# Mutations at a nanobody interface with an FHA domain-containing protein

The target is an FHA domain-containing protein from Geodermatophilaceae.

Target sequence: MDQLTGVLVRGRRPPLGLVVLDTGSTFVLDDDYLLGRDPENDPEVREGRLRPLRLDDNSGTMSRAHLEIRLQGWDVAVVDRGSANGTYVAAPGQQGWSAVVPQQPFVLGAGTQVGIGRRTFTFESPHGRL

Starting nanobody, numbered sequentially along the chain: QVQLVESGGGSVQPGESLRLSCQASGRISKILATAWYRQAPGKQRELVARIIASGVTTYGDSAWGRFTISRDNTRNTVYLQMTSLNVEDTAVYYCNGVVILQGSTGPPEFYWGRGTQVTVSS

This is the structural model for those sequences.
Amino acid sequence: MDQLTGVLVRGRRPPLGLVVLDTGSTFVLDDDYLLGRDPENDPEVREGRLRPLRLDDNSGTMSRAHLEIRLQGWDVAVVDRGSANGTYVAAPGQQGWSAVVPQQPFVLGAGTQVGIGRRTFTFESPHGRL
Amino acid sequence: QVQLVESGGGSVQPGESLRLSCQASGRISKILATAWYRQAPGKQRELVARIIASGVTTYGDSAWGRFTISRDNTRNTVYLQMTSLNVEDTAVYYCNGVVILQGSTGPPEFYWGRGTQVTVSS
């Protein structure tokens, strides 16, 4: 892209990070997502307010509409939707796992692991440091 | 391993009260959450109440205003106090525990009790 045209076409803000699943797969956080075993039928997804991200769950420990990932300014937050088994987080370093409060936003730090049922993901943020 | 044992179920008349207990035992480093679920015949299992390690409680729609979850840390026991029971509360009530096992640095483990029957009939 040239200088004049490229400035208008290039986004001004990169994605806020990515989700690294326990399987090794990655997803870029460029929108608000609803994670679960079967999130596609959720009203917020049908109405276009959340993008669905379905995770396989052979154990049955993840709810159909389990966890929202929301972009809030420059922060990435998770919101447990009142899931059957809850949502748990572990920050990198010395902290152990803790339960999030259902339906209350929890801001993720880079490297935080998030547990939903027996599935986990890690939030990675390439925007902080290079 | 971890074992959850429910008790306190039984048969009552509408309007009466019951208190369910869930006692956890085993190689537990930390209990992150304890919850009560119920399943009536032909229905899906639903959350009744949950208490997380910080003490925050959450209630399902069916329990709102009538049931109270509480924890006795000295007895490692979680209670569900049920009041104003009606026939629609008839179900098997299950305890669910989310724990970190002793010696574990991995994600939490999930355990279910066998359930205790609550029957409300006139």
């Amino acid at each position: 892209m040239d200088q004049l045209t490229g400035v208008l076409v290039r986004g001004r803000r990169p994605p806020l990070g990515l989700v690294v699943l326990d399987t090794g797969s990655t997803f870029v956080l460029d929108d608000d997502y609803l994670l679960g075993r079967d999130p596609e039928n959720d009203p917020e997804v049908r109405e276009g307010r959340l993008r669905p991200l379905r995770l396989d769950d052979n154990s049955g420990t993840m709810s159909r509409a389990h966890l929202e990932i929301r972009l809030q300014g420059w922060d990435v937050a998770v919101v447990d939707r009142g899931s059957a088994n809850g949502t748990y987080v572990a920050a990198p370093g010395q902290q152990g796992w803790s339960a999030v409060v259902p339906q209350q936003p929890f801001v993720l730090g880079a490297g935080t692991q998030v547990g939903i049922g027996r599935r986990t993901f890690t939030f990675e943020s390439p925007h902080g440091r290079l | 391993q971890v074992q959850l044992v429910e008790s306190g179920g039984g048969s009552v008349q509408p309007g009466e009260s019951l208190r369910l207990s869930c006692q956890a035992s085993g190689r537990i480093s930390k209990i992150l959450a304890t919850a009560w679920y119920r399943q009536a015949p032909g229905k899906q299992r639903e959350l009744v109440a949950r208490i997380i390690a910080s003490g925050v409680t959450t209630y399902g729609d069916s329990a709102w205003g009538r049931f109270t979850i509480s924890r006795d840390n000295t007895r490692n026991t979680v209670y569900l106090q049920m009041t104003s029971l009606n026939v629609e509360d008839t179900a098997v009530y299950y305890c669910n525990g989310v724990v970190i096992l002793q010696g574990s640095t991995g994600p939490p483990e999930f355990y279910w009790g066998r359930g205790t029957q609550v029957t409300v009939s006139s």

All structures and changes in binding described here are computational predictions, unconfirmed by measurement.

## 1. Positions 54 and 107

The first candidate has asparagine in place of Ser54, a CDR2 residue without lasting target contact, and tyrosine in place of Pro107, which lies in CDR3 against the target's Trp97 and Thr120. Predicted binding rises sharply over the starting design, and this candidate becomes the parent.

Tyr107 keeps the proline's contacts, reaches the target's Gly115 and hydrogen-bonds to the backbone of Gly117. The binder's Asn96 gains a hydrogen bond to target Asn85, and its Phe110 meets target Thr61, although its Ile100 and Gly106 lose their hold on Trp97. Since Asn54 stays unengaged, the likelier cause is the tyrosine, which offers both a broad ring and a polar tip.

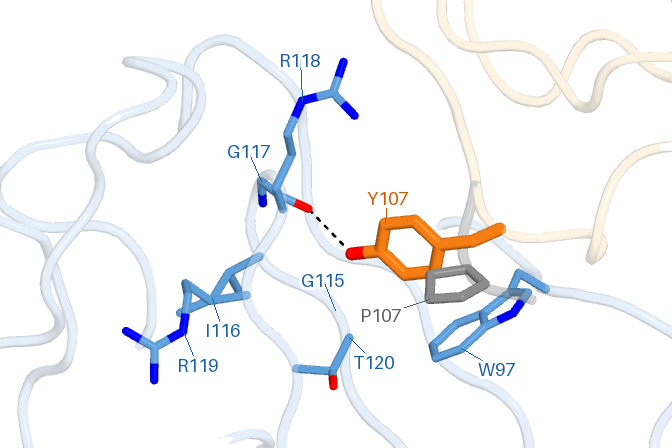
Tyrosine (orange) in place of Pro107 (gray), with target residues including Trp97, Gly115, Gly117 and Thr120 in blue. The close-ups each come from a single predicted structure, whose polar contacts are dashed; the description keeps to bonds found in a majority of the models.

## 2. Positions 58 and 107

This candidate puts asparagine in place of Thr58, which grazes the target's Pro102 from CDR2, and serine in place of Tyr107, the ring against target Trp97. Predicted affinity is greatly reduced, and no reliable complex emerges. Serine retains a hydroxyl but has neither the ring nor its reach, which may explain part of the loss.

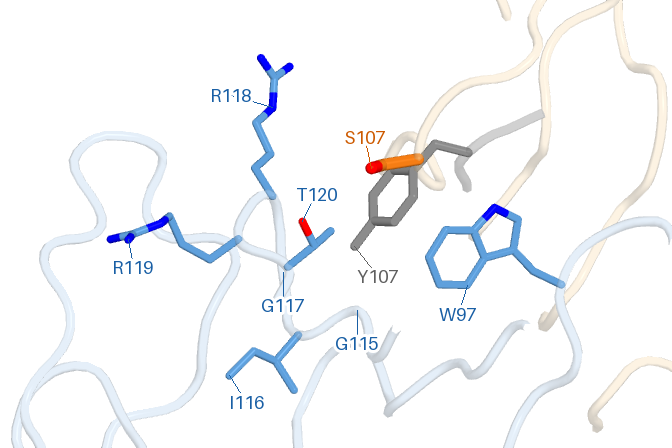
Serine in place of Tyr107, near the target's Trp97, Gly117 and Thr120.

## 3. Positions 58 and 96

Histidine goes in place of Thr58, beside the target's Pro102, and leucine in place of Asn96, the CDR3 partner of target Asn85. For predicted binding, the pair is strongly detrimental, and the binder's placement becomes uncertain. Leucine cannot make the amide's hydrogen bond, though the bulkier histidine could also be responsible.

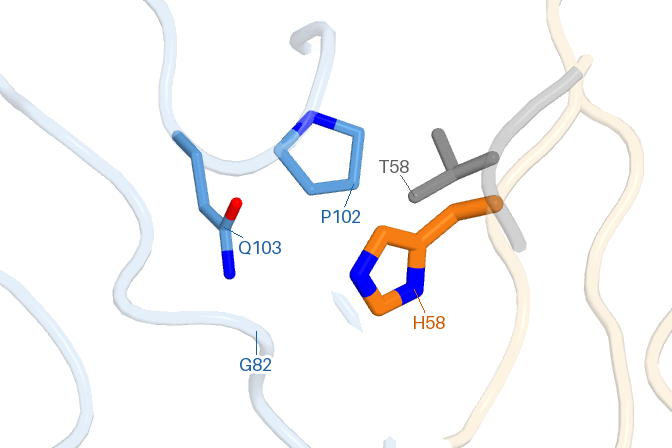
Histidine in place of Thr58, near the target's Gly82, Pro102 and Gln103.

## 4. Positions 96 and 107

Leucine in place of Asn96, which bonds to the target's Asn85, now accompanies arginine in place of Tyr107, which spans target Trp97, Gly115 and Thr120. Modelled binding worsens greatly, with no dependable arrangement of the chains. Besides the loss of the amide, the new positive charge may be unwelcome near the target's Arg118 and Arg119.

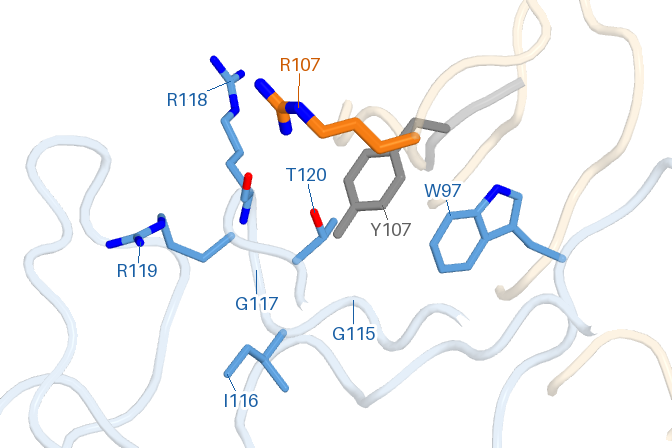
Arginine in place of Tyr107, with the target's Trp97, Arg118 and Arg119.

## 5. Positions 58 and 98

The mutations are methionine in place of Thr58, at the edge of the target's Pro102, and isoleucine in place of Val98, a CDR3 residue resting on target Tyr88. Predicted binding falls far below the parent's.

Met58 settles against Pro102, and Ile98 touches the target's Asn85 as well as Tyr88. The added contacts do not explain the decline, though a larger side chain at 98 may crowd the interface.

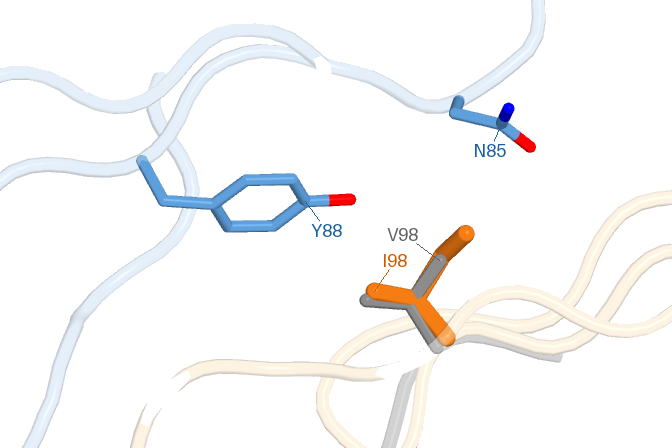
Isoleucine in place of Val98, beside the target's Asn85 and Tyr88.

## 6. Positions 52 and 107

This candidate has leucine in place of Ile52, which covers the target's Ala99 and Val101 from CDR2, and proline in place of Tyr107, restoring the original residue against target Trp97. Affinity is predicted to be reduced.

Leu52 touches only Ala99. Pro107 keeps the target's Trp97 and Thr120 but loses Gly115 and the bond to Gly117. The binder's Ile100 and Gly106 return to Trp97, while its Phe110 leaves target Thr61. This largely undoes the first candidate's changes in contact, pointing to the missing tyrosine as the main cost.

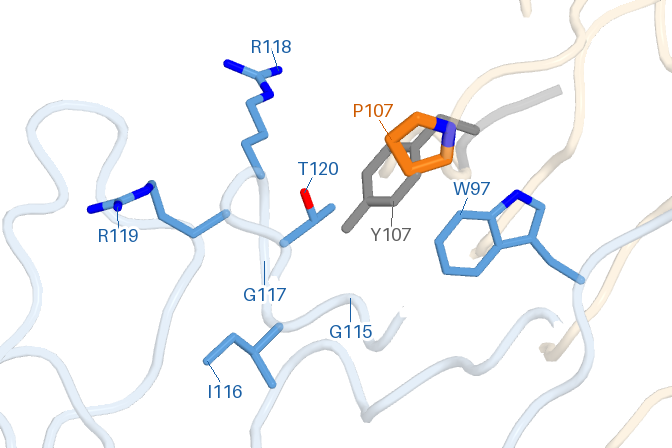
Proline in place of Tyr107, facing the target's Trp97, Gly115, Gly117 and Thr120.

## 7. Positions 98 and 107

Tyrosine goes in place of Val98, against the target's Tyr88, and phenylalanine in place of Tyr107, which bonds to target Gly117. The combination is predicted to be highly detrimental, and it yields no trustworthy complex. Phenylalanine preserves the ring without its hydroxyl, while a ring at 98 may simply be too large; the effects cannot be separated.

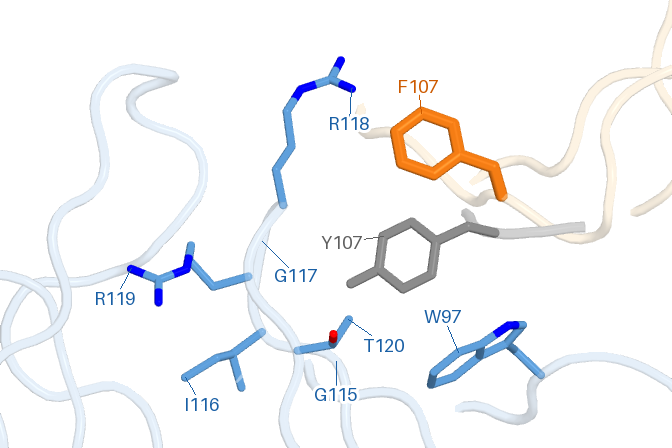
Phenylalanine in place of Tyr107, laid onto the parent's pose near the target's Trp97 and Gly117.

## 8. Positions 32 and 108

Here glutamine stands in place of Leu32 in CDR1, and tyrosine in place of Pro108 in CDR3. Both original residues lie against the target's Tyr88 and Trp97. Computed binding worsens severely, leaving the docking unresolved. A polar amide probably suits these aromatic rings less well than leucine, and losing proline may loosen the loop.

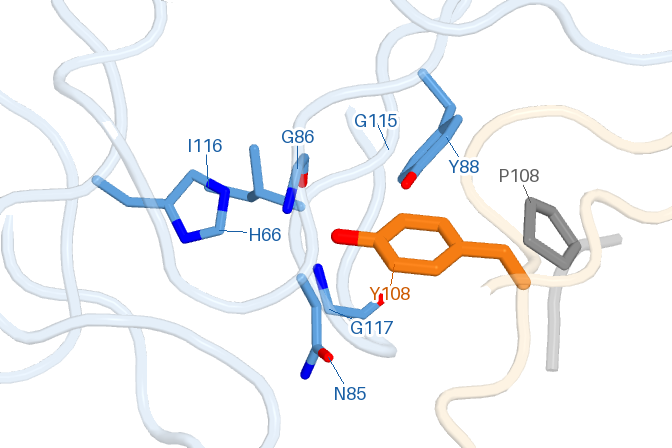
Tyrosine in place of Pro108, laid onto the parent's pose near the target's Asn85, Tyr88 and Gly115.

## 9. Positions 50, 58 and 110

This candidate has isoleucine in place of Arg50, glutamate in place of Thr58 and glutamine in place of Phe110. In the parent, Arg50 of CDR2 hydrogen-bonds to the target backbone at Ser83 and Ala84, Thr58 brushes target Pro102, and Phe110 of CDR3 contacts target Thr61, Asn85 and Gly117. Predicted binding drops steeply, and no convincing complex forms. Losing the arginine's hydrogen bonds, losing the aromatic ring or adding a charge could each contribute.

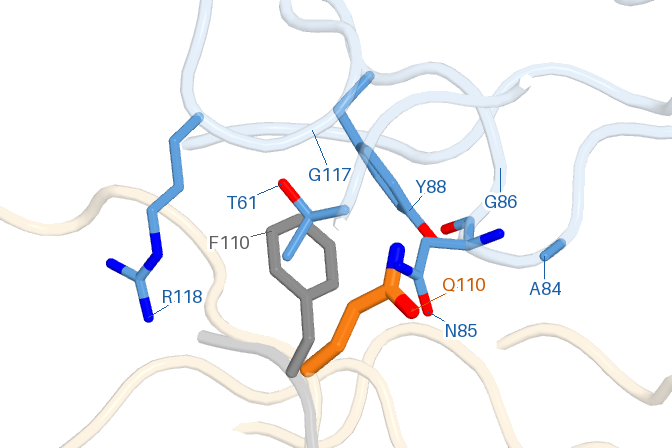
Glutamine in place of Phe110, laid onto the parent's pose near the target's Thr61, Asn85 and Gly117.

## 10. Positions 50 and 107

Valine goes in place of Arg50, which bonds to the target's Ser83 and Ala84, and serine in place of Tyr107, which bonds to target Gly117. Expected affinity is much reduced, and the binder has no well-defined position. Valine's side chain cannot form hydrogen bonds and serine is probably too short to reach, so anchors in both CDR2 and CDR3 may be gone.

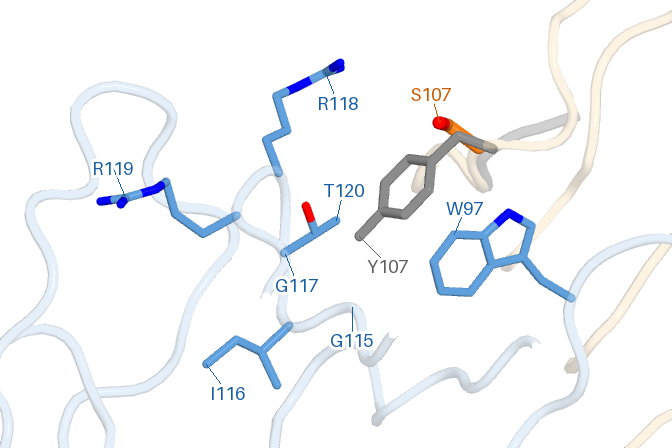
Serine in place of Tyr107, laid onto the parent's pose beside the target's Trp97, Gly115 and Gly117.

## 11. Positions 56, 105 and 107

The mutations are glycine in place of Val56, which meets the target's Val101 from CDR2; serine in place of Thr105, a CDR3 residue with no persistent contact; and proline in place of Tyr107, beside target Trp97. For modelled binding, the set is strongly detrimental.

Gly56 loses Val101, Ser105 only skims Trp97, and Pro107 again gives up the target's Gly115 and Gly117. The binder's Ala33 and Ile100 gain target Tyr88 and Trp97 respectively, while its Phe110 loses target Thr61. The decline exceeds that of candidate 6, which also has Pro107, suggesting that the hydrophobic contact at 56 matters.

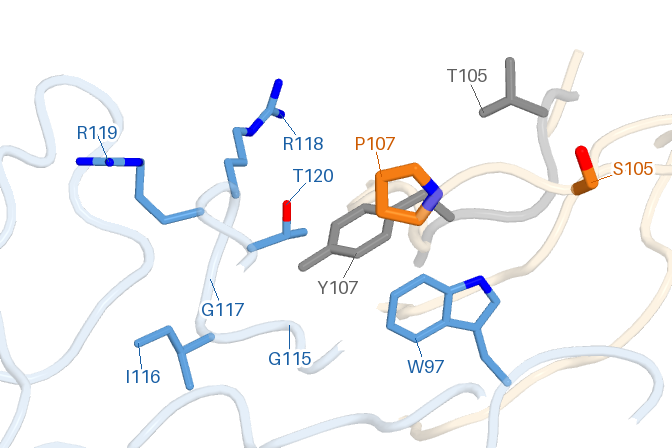
Proline in place of Tyr107 and serine in place of Thr105, near the target's Trp97, Gly117 and Thr120.

## 12. Positions 32 and 106

Phenylalanine goes in place of Leu32, against the target's Tyr88 and Trp97, and tyrosine in place of Gly106, a CDR3 residue in faint contact with that tryptophan. Binding is predicted to worsen greatly, and the complex cannot be modelled with confidence. The new rings may lack room, or the loop may need glycine's backbone freedom.

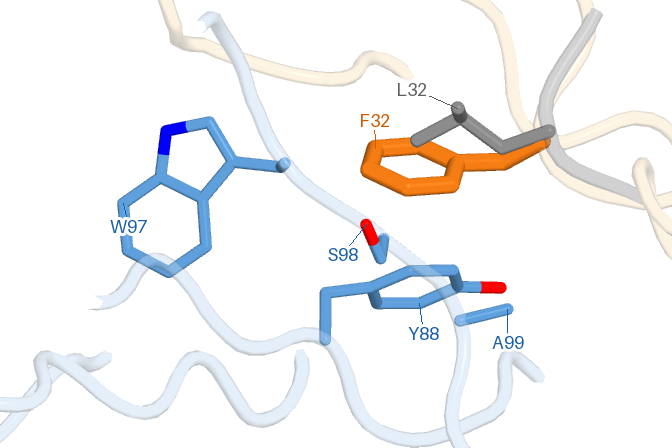
Phenylalanine in place of Leu32, laid onto the parent's pose beside the target's Tyr88 and Trp97.

## 13. Positions 52, 58 and 107

This candidate has leucine in place of Ile52, on the target's Ala99 and Val101; isoleucine in place of Thr58, near target Pro102; and leucine in place of Tyr107, on target Trp97. Computed binding is far below the parent's, with no settled orientation. The CDR2 mutations are fairly conservative, so suspicion falls mainly on Leu107, which lacks both ring and hydroxyl.

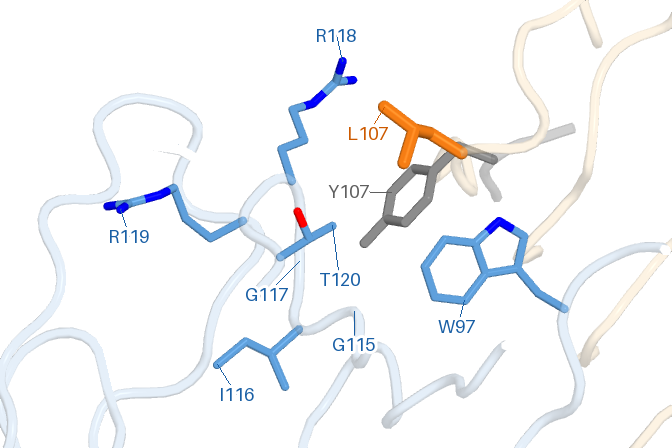
Leucine in place of Tyr107, with the target's Trp97, Gly115, Gly117 and Thr120.

## 14. Position 98

The sole mutation is alanine in place of Val98, which rests on the target's Tyr88. Predicted affinity is improved, and this candidate becomes the parent.

Ala98 still touches Tyr88, and the binder's Phe110 now reaches that ring too, although its Pro108 loses target Trp97. The smaller side chain probably lets its neighbors settle around Tyr88, consistent with the declines in candidates bearing isoleucine or tyrosine here.

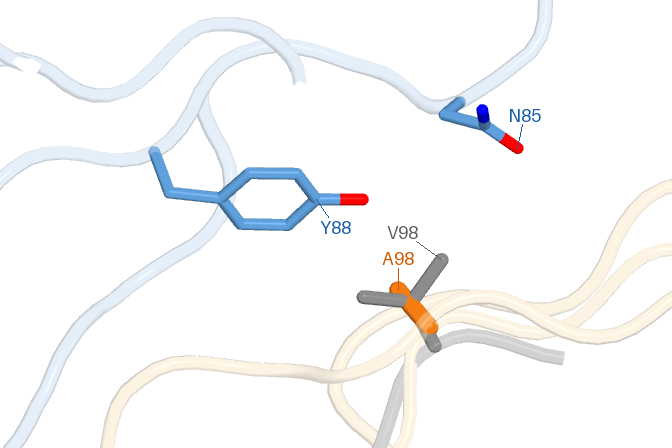
Alanine in place of Val98, beside the target's Asn85 and Tyr88.

## 15. Positions 33, 52 and 58

Serine goes in place of Ala33, which grazes the target's Tyr88 from CDR1; leucine in place of Ile52, on target Ala99 and Val101; and valine in place of Thr58, which in this parent rests against target Pro102. Together the mutations are predicted to be beneficial, and all are retained.

Each new residue keeps its predecessor's contacts, and the binder's Arg50 loses a contact with Pro102, so the contacts do not account for the gain. Valine, shaped like threonine but nonpolar, may suit the proline ring better, but no mutation is isolated.

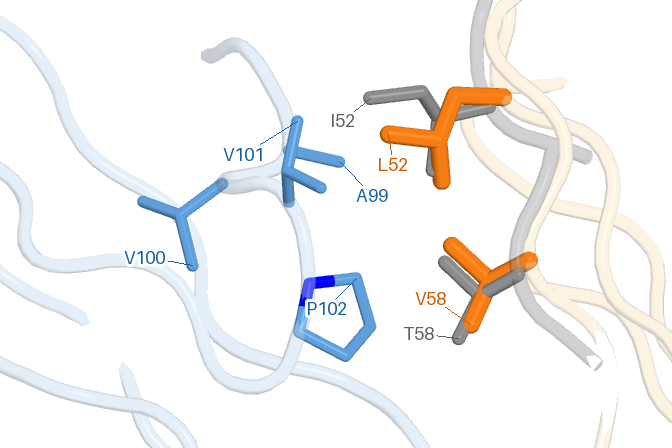
Leucine in place of Ile52 and valine in place of Thr58, along the target's Ala99, Val101 and Pro102.

## The final design and the target's preferences

Candidate 15 is the best overall, with a confidently modelled interface and predicted binding far above the start. It carries Ser33, Leu52, Asn54, Val58, Ala98 and Tyr107.

Final sequence: QVQLVESGGGSVQPGESLRLSCQASGRISKILSTAWYRQAPGKQRELVARILANGVTVYGDSAWGRFTISRDNTRNTVYLQMTSLNVEDTAVYYCNGAVILQGSTGYPEFYWGRGTQVTVSS

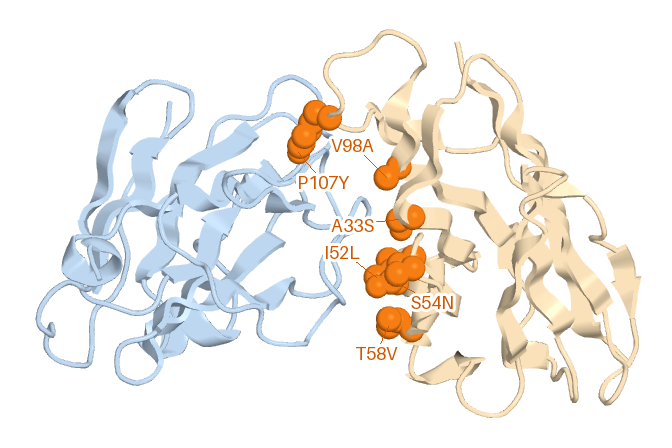
The final complex, with the target pale blue, the binder pale orange and side chains that differ from the start as orange spheres.

The predictions favor tyrosine at binder position 107, lying against the target's Trp97, Gly115 and Thr120 and bonding to the backbone of Gly117. Around target Tyr88 they favor a small residue at 98, the only preference tested by a single mutation, alongside the binder's Leu32, Pro108 and Phe110. Medium-sized aliphatic side chains at 52, 56 and 58 suit the target's nonpolar Ala99, Val101 and Pro102.

The favored design also keeps its polar anchors. The binder's Arg50 and framework Tyr37 bond to the target backbone at Ser83 and Ala84, its Asn96 bonds to target Asn85, and its Glu109 forms a salt bridge with target Arg118. Tyr37 and Glu109 are never varied, so their importance rests on the structure alone.

Although the evidence comes from combined mutations, the predictions argue against replacing the binder's Tyr107, enlarging position 98, stripping the hydrogen-bonding groups from 50 or 96, removing the side chain at 56, or adding rings at 32, 106 or 108.